Designing a minibinder against a DUF4873 domain

The surface this binder covers is a set of beta strands and their neighboring loops on a DUF4873 domain-containing protein from an Actinomycetes bacterium. It mixes small residues, aromatic rings and exposed arginines. The 94-residue binder meets it mainly with its second and third helices.

Target sequence: MSSYVGPAQLVLPDHTCEVEVNLHEFVDLTDALQSHWRGVVMNASFEPAEVVEVHIRIPGRGEAPASLAARRLVGNGLPPFRAS

Starting binder: DKKIDFKEFKKDLEIIGEFKKIVKKLVSKFEKGEKITKKEIDEAVEEMEKGLNILNKYDKKDDDPFSKFFRTIIHPSFVALDIIEEAYLKQKKN

Modelled complex:
């Protein structure tokens, strides 16, 4: 229901990379928390030295902004795998 | 439904328990003012990835009690890791 494992595009400031991601949405958290999603880039051979603001694009589904650090993705709001 | 094996469930609990233990160790280091290393962050992310695999295994429906259970018990560790990673990145910039 609330997950995606598969190919994605990692949209960086200067270029776009093809990656494999493992993402999960936390929609059951009802206290003052908003919808959030977290994940990892499974096949990262590049890790920025600091946090980088990126977009995760999933072909045929959607795109969402995220922060990337140490191959961990941190996103707020709807995840990129929610079909519209 | 018939996917829940008690041996597999216990193994999944132990994996999540290891992730929680590692995050708790990093929280303790942060509270003591000790520096967190890149290696420690990388290890925590590896354990988080194992936790994500477990969530995905049980991700069936919104009201599935095992899915809800695993999401509930792992979520505080995700929140703590957000805080720890932010602290790590700030210490590098200073």
């Amino acid at each position: 229901m609330s997950s995606y494992v598969g190919p994605a595009q990692l949209v960086l400031p200067d270029h776009t990379c093809e990656v494999e991601v493992n993402l999960h949405e936390f929609v059951d958290l009802t206290d003052a928390l908003q919808s959030h999603w977290r994940g990892v880039v499974m096949n990262a051979s590049f890790e920025p030295a600091e946090v980088v603001e990126v977009h995760i694009r999933i072909p045929g589904r959607g795109e969402a902004p995220a922060s990337l650090a140490a191959r961990r993705l941190v996103g707020n709001g709807l995840p990129p795998f929610r079909a519209s | 439904d018939k996917k829940i094996d008690f041996k597999e469930f216990k193994k999944d609990l132990e994996i999540i328990g290891e992730f929680k233990k590692i995050v708790k160790k990093l929280v303790s280091k942060f509270e003591k003012g000790e520096k967190i290393t890149k290696k420690e962050i990388d290890e925590a992310v590896e354990e988080m990835e194992k936790g994500l695999n477990i969530l995905n295994k049980y991700d069936k429906k919104d009201d599935d009690p095992f899915s809800k259970f695993f999401r509930t018990i792992i979520h505080p560790s995700f929140v703590a890791l957000d805080i720890i990673e932010e602290a790590y990145l700030k210490q590098k910039k200073n």

All structures here are computed, and every verdict on binding is a prediction from a modeled interface, with nothing measured. Each mutant is built on the incumbent, the best design so far, and compared with it. Changes come in pairs, so their separate effects can only be inferred.

We begin with L52F/L81R. In helix 2, L52 rests on the target's N22, G39 and V40; in helix 3, L81 lies against the target's R72. Predicted affinity drops sharply. F52 spreads onto the target's H24, F26 and R38, but R81 puts a positive charge beside R72. Repulsion there plausibly outweighs anything the ring adds.

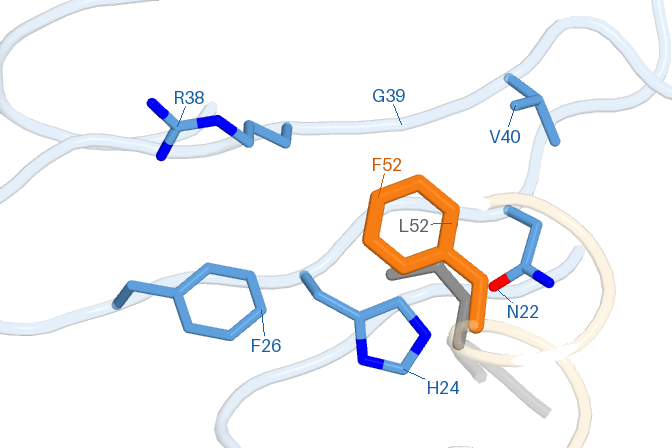
L52F near the target's N22, H24, F26, R38, G39 and V40, with the old side chain gray, the new one orange and target residues blue. The close-ups each come from a single predicted structure, whose polar contacts are dashed; the text counts only contacts that most of the models share.

In E49S/L81A, the helix 2 glutamate being replaced touches the target's V40 and forms a salt bridge with its R71, while L81 covers R72. The modeled interaction loses a great deal of strength, and the binder finds no reliable placement. We cannot read new contacts, but shortening both side chains probably removes support around the target's arginines.

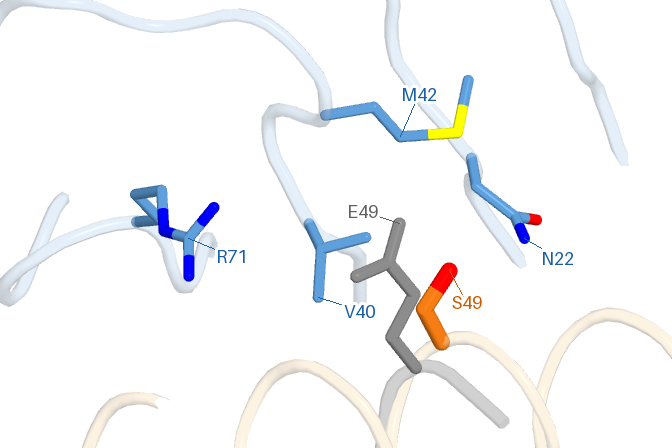
E49S with the target's N22, V40, M42 and R71.

D59W/L89W alters both ends of the interface. D59, in a loop, touches the target's M1 and H24 and hydrogen bonds to its S2 and S3; L89, in helix 3, meets its E50 and V51. The target is expected to find this mutant a looser partner. W89 additionally reaches the target's A49 and A69, but W59 retains only M1. Losing the loop's hydrogen bonds is a likely cost.

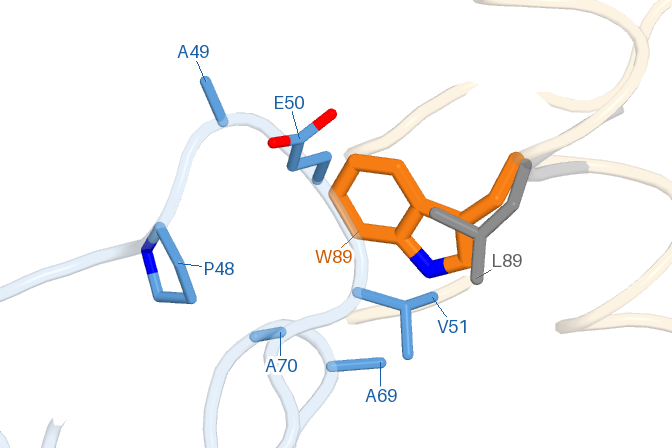
L89W among the target's P48, A49, E50, V51, A69 and A70.

K57E/E86K reverses a charge on each of helices 2 and 3, at residues with no lasting target contact. Predicted affinity stays about the same, and the incumbent stands. Neither new residue engages the target, which probably explains the tolerance.

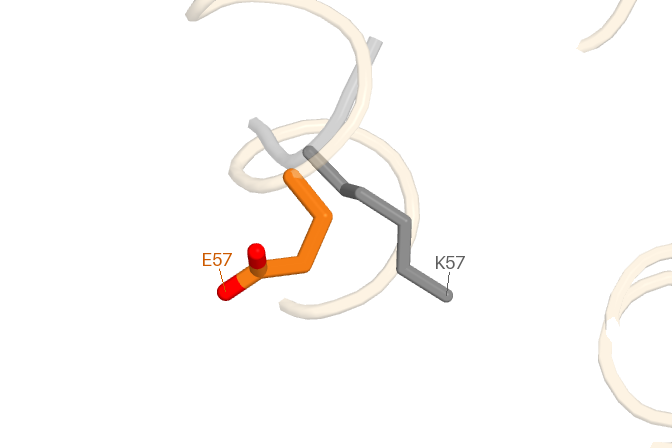
K57E, with no target residue close enough to draw.

Now consider V45A/E85K. V45, in helix 2, leans on the target's R71 and R72, and E85, in helix 3, forms a salt bridge with R72. The computed interaction is far weaker than the incumbent's, with no trustworthy bound arrangement. Alanine offers less nonpolar surface, and lysine would turn attraction to R72 into repulsion; either could contribute.

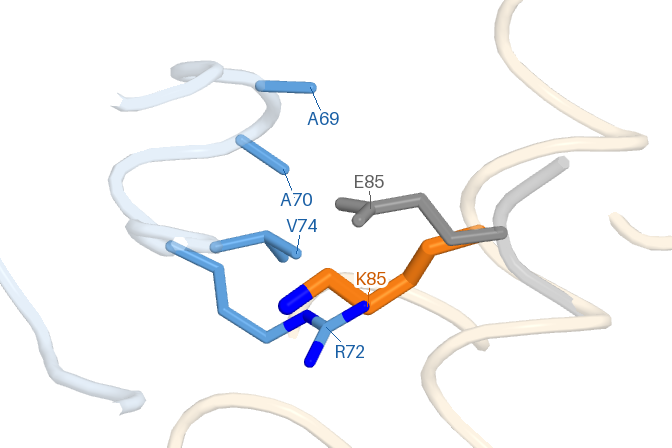
E85K laid onto the earlier design's pose, with the target's A69, A70, R72 and V74.

In M48E/D59E, the helix 2 methionine starts against the target's R72, and D59 holds its N-terminal serines. The target is predicted to find this a tighter partner, so both changes enter the incumbent. E48 forms a salt bridge with R72, while E59 keeps hydrogen bonds to S2 and S3 and adds one to the S2 side chain. Charge complementarity and the longer reach of E59 are both plausible sources of the gain.

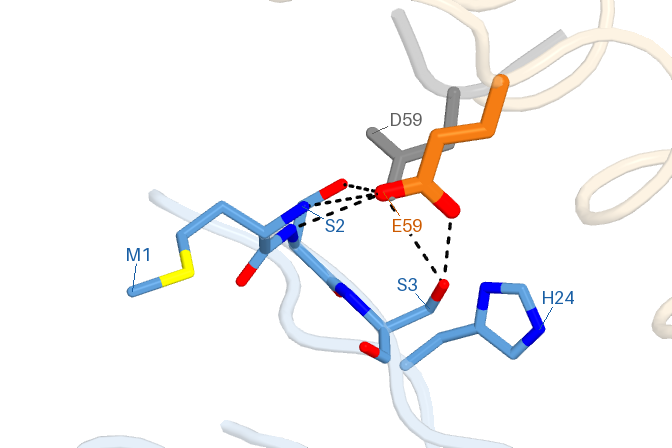
D59E beside the target's M1, S2, S3 and H24.

D82I/L89I changes helix 3, where D82 bridges the target's R38 and R72 and L89 touches its E50. Predicted affinity falls steeply, and the model cannot place the binder with confidence. Isoleucine cannot pair with either arginine, making position 82 the natural suspect, though branching at 89 may also matter.

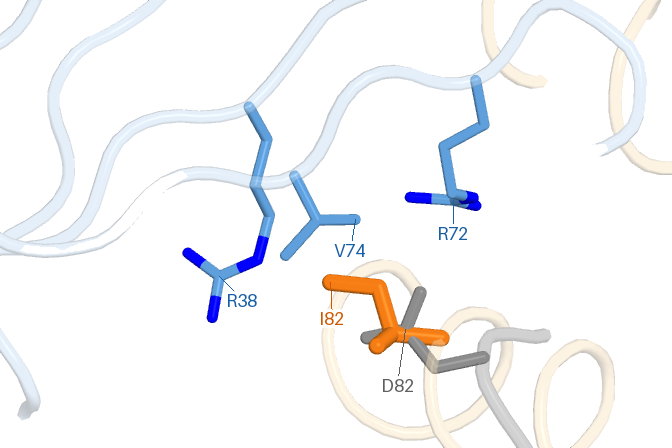
D82I with the target's R38, R72 and V74.

K38Y/K93H concerns the rim: in the incumbent, binder K38 grazes the target's P48 and binder K93 grazes its E50. The modeled interaction loses strength. Y38 lies against the target's E47 and A70, and H93 against E50. Giving up positive charge near these glutamates may be the cost, although binder L52 also loses its hold on the target's H24.

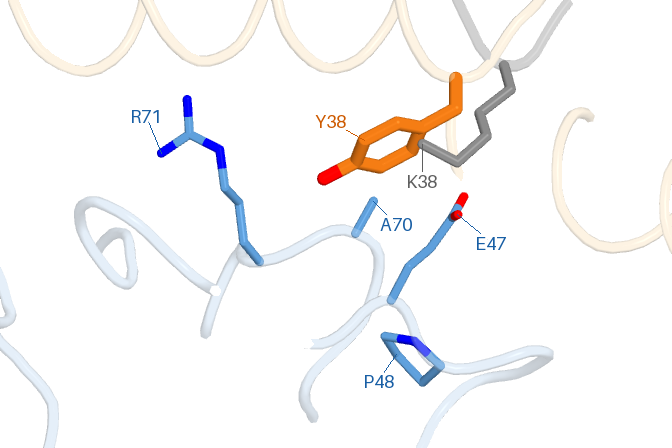
K38Y near the target's E47, P48, A70 and R71.

Next comes N56R/E85V. N56, in helix 2, hydrogen bonds to the target's N22 and H24; E85 touches its A69 and pairs with its R72. The target is expected to bind this mutant more tightly, and both changes are carried forward. R56 keeps a bond to N22 and stretches across the target's S3 and V5. V85 keeps the A69 contact, which suits a small nonpolar residue. The lost salt bridge seems dispensable, perhaps because binder E48 and D82 still pair with R72.

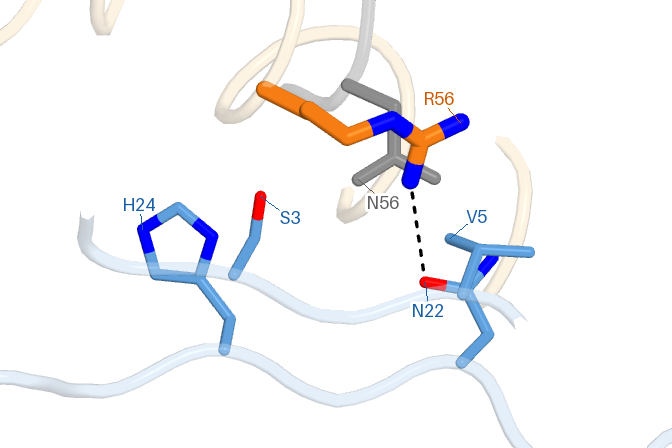
N56R with the target's S3, V5, N22 and H24.

R56N/F78S restores the asparagine where R56 spans the target's S3, V5 and N22, and replaces a helix 3 ring that rests on its F26 and R38. Predicted affinity is essentially unchanged, so the incumbent stays. N56 bonds to N22 and H24 again; S78 loses F26 but has backbone hydrogen bonds with the target's R38 and R72. Neither R56 nor F78 looks essential, though the changes could offset each other.

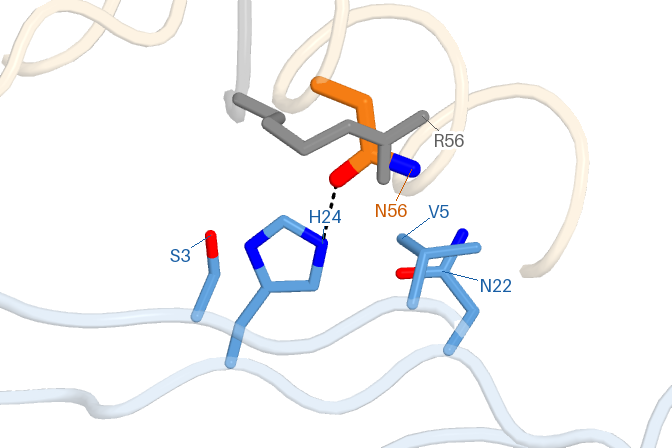
R56N with the target's S3, V5, N22 and H24.

In L52M/D82E, the leucine sits over the target's G39 and the aspartate bridges its R38 and R72. The computed interaction weakens greatly. M52 touches R38 as well as G39, while E82 keeps the R38 salt bridge but meets the target's V74 instead of R72. An extra methylene appears to carry the carboxylate away from the spot where it can serve both arginines.

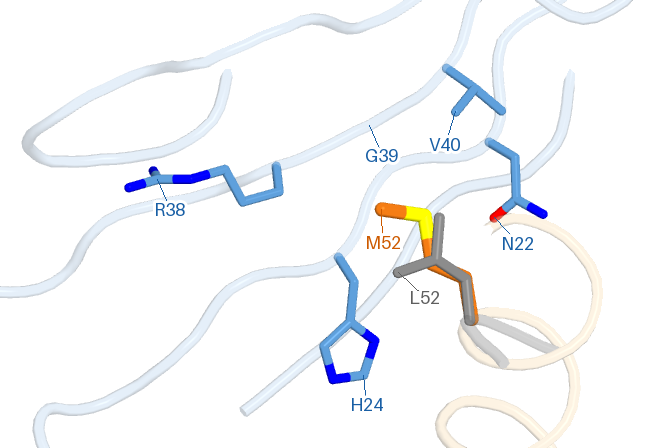
L52M near the target's N22, H24, R38, G39 and V40.

R71L/F78R changes the binder's own R71, which touches the target's F26, and F78, which touches F26 and R38. The target is predicted to find this a much looser partner. L71 keeps the F26 contact, but R78 loses it and brings positive charge close to the target's R72. Since serine also loses F26 and is tolerated, repulsion is the likelier explanation.

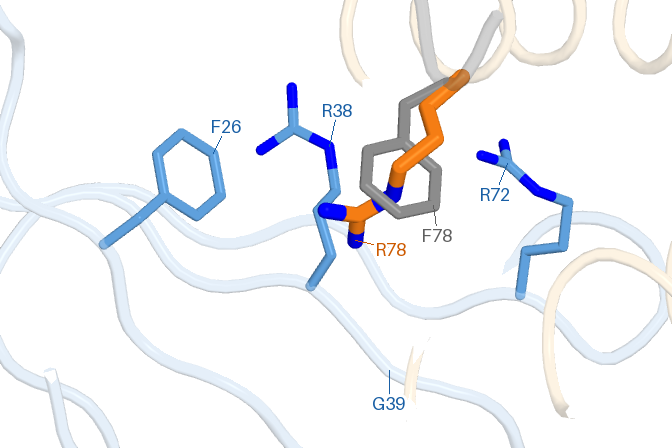
F78R among the target's F26, R38, G39 and R72.

Take R56F/F78Y, where R56 contacts the target's S3, V5 and N22 and F78 its F26 and R38. Predicted affinity goes down a long way. Y78 keeps the old contacts, and F56 still covers S3 and V5, but a phenyl ring cannot hydrogen bond to N22. Binder E49 loses its bond to N22 too. Arginine and asparagine at 56 both supply that bond, so it may matter, although the tyrosine hydroxyl cannot be excluded.

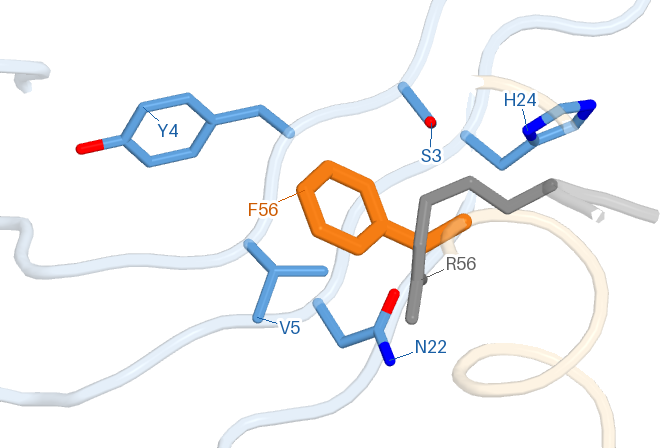
R56F beside the target's S3, Y4, V5, N22 and H24.

V45Y/R56N replaces the valine lying against the target's V40, R71 and R72, and the arginine over its S3, V5 and N22. The modeled interaction loses much of its strength. N56 makes its familiar bonds to N22 and H24, while Y45 trades V40 for the target's A70, and binder E49 loses N22 and V40. Because N56 was tolerated alongside S78, the bulky tyrosine is the likelier cause.

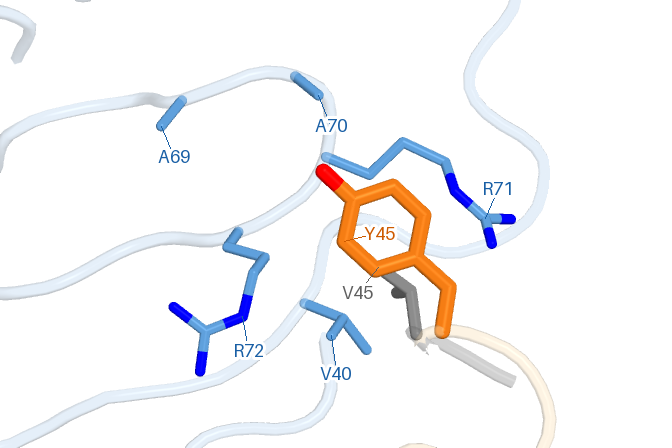
V45Y with the target's V40, A69, A70, R71 and R72.

In E48D/L89Q, binder E48 starts paired with the target's R72, and L89 lies on its E50, V51 and A69. The target is expected to hold this mutant far more loosely. D48 switches to the target's R38; Q89 keeps the leucine's neighbors and hydrogen bonds to the backbone of the target's P48. The switch of arginines, or a polar amide against V51 and A69, could account for the loss.

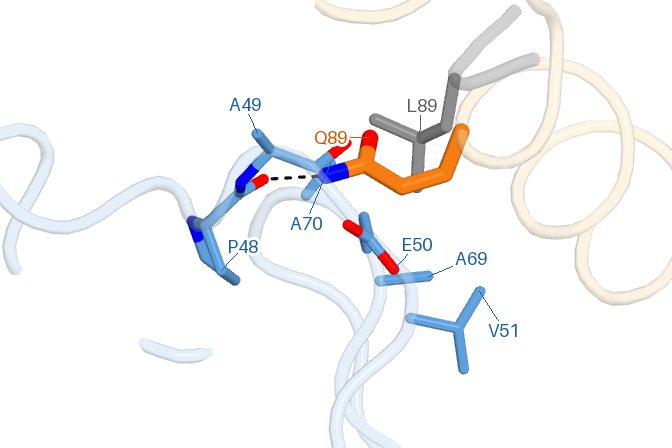
L89Q near the target's P48, A49, E50, V51, A69 and A70.

L55F/R56F changes neighbors in helix 2: L55 rests on the target's H24 and F26, and R56 on its S3, V5 and N22. Predicted affinity goes down. F55 touches only F26, and F56 meets S3 and H24. Again, phenylalanine at 56 gives up the N22 hydrogen bond, and aromatic contact apparently does not compensate.

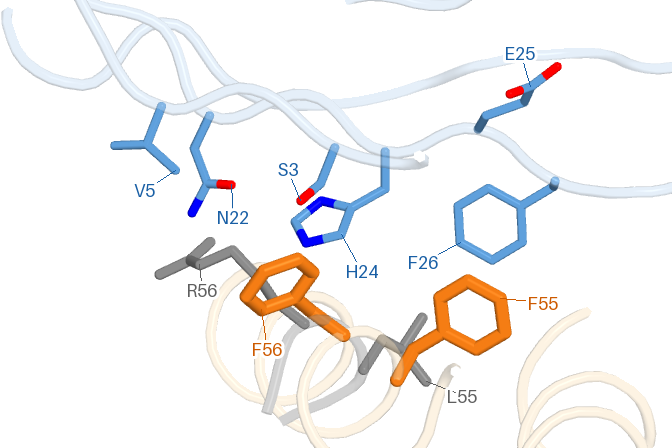
L55F/R56F with the target's S3, V5, N22, H24, E25 and F26.

V45D/L55H makes two nonpolar residues polar, V45 beside the target's V40, R71 and R72, and L55 beside its H24 and F26. The computed interaction falls well below the incumbent's. H55 keeps both neighbors, and D45 gains a salt bridge with R72 but loses V40 and R71. An acid near an arginine is evidently not enough; stripping water from polar groups may cost more than the bridge returns.

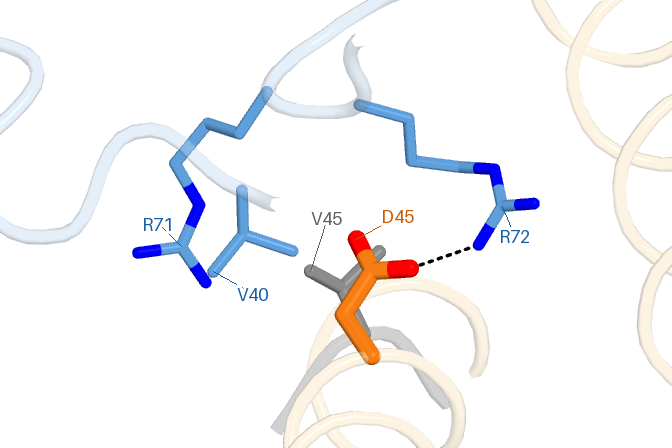
V45D beside the target's V40, R71 and R72.

In L55W/E59L, the starting contacts are L55 with the target's H24 and F26, and E59 hydrogen bonded to its S2. The target is predicted to find this a far looser partner. W55 touches the same rings, and L59 still touches S2 but cannot bond to it. As with tryptophan at 59, the missing polar contact is a likely cost, perhaps compounded by bulk at 55.

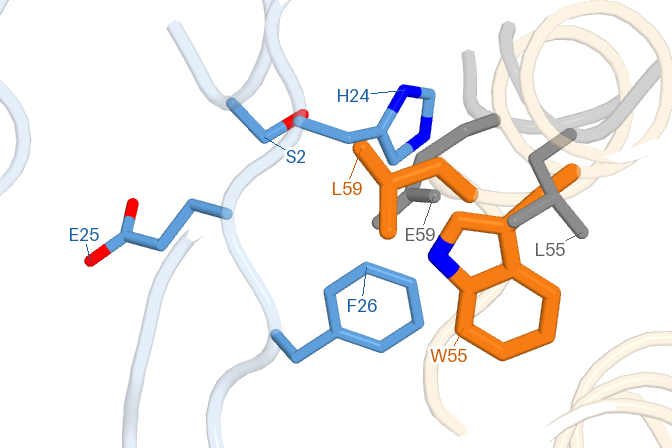
L55W/E59L with the target's S2, H24, E25 and F26.

E48D/E49D shortens adjacent acids: binder E48 pairs with the target's R72, and binder E49 bonds to its N22 and touches V40 and M42. Predicted affinity stays about level, and the incumbent is retained. D48 keeps R72 this time and reaches V40, while D49 still bonds to N22. Shorter acids seem acceptable when their polar partners are preserved, which casts more suspicion on Q89 in the earlier pairing.

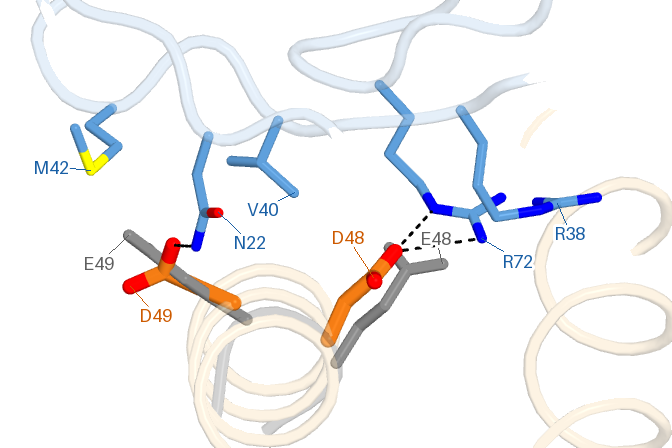
E48D/E49D with the target's N22, R38, V40, M42 and R72.

The best design overall is M48E/N56R/D59E/E85V. It is predicted to bind more tightly than the start, and its interface is modeled with confidence.

Final binder: DKKIDFKEFKKDLEIIGEFKKIVKKLVSKFEKGEKITKKEIDEAVEEEEKGLNILRKYEKKDDDPFSKFFRTIIHPSFVALDIIVEAYLKQKKN

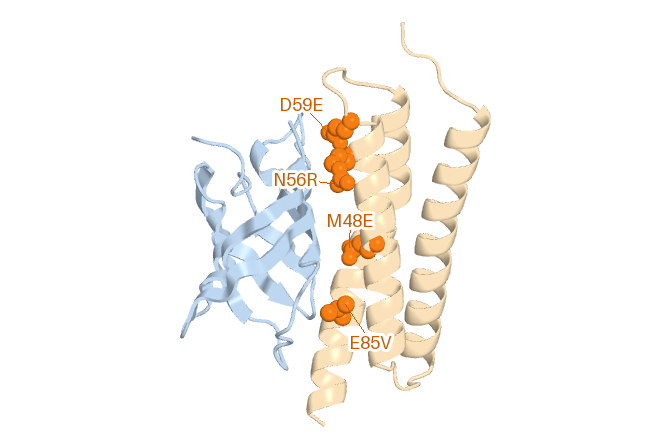
The whole final complex, with the target pale blue, the binder pale orange and the side chains that differ from the start as orange spheres.

What does this target want? The predictions favor acids facing its R38 and R72: aspartate at binder position 82, where it reaches both, and glutamate or possibly aspartate at 48. Around these they favor modest nonpolar side chains, with valine at 45 and 85 and leucine at 81. Leucine also fares best at 52 over the target's G39, at 55 against its H24 and F26, and at 89 against its V51 and A69.

The target's polar edge appears to want hydrogen bonds: an acid at binder 49 and arginine or asparagine at 56 for N22, and glutamate at 59 for S2. The binder's lysines at 38 and 93 complement the target's E47 and E50, while position 78 seems to accept phenylalanine or serine.

The predictions disfavor positive charge near the target's R72, at binder 78, 81 or 85, as well as larger rings at 45, 52 and 55 and nonpolar replacements at 56, 59 and 82. These preferences all come from paired changes, but together they suggest that matching charge, size and hydrogen bonding matters more here than adding contact.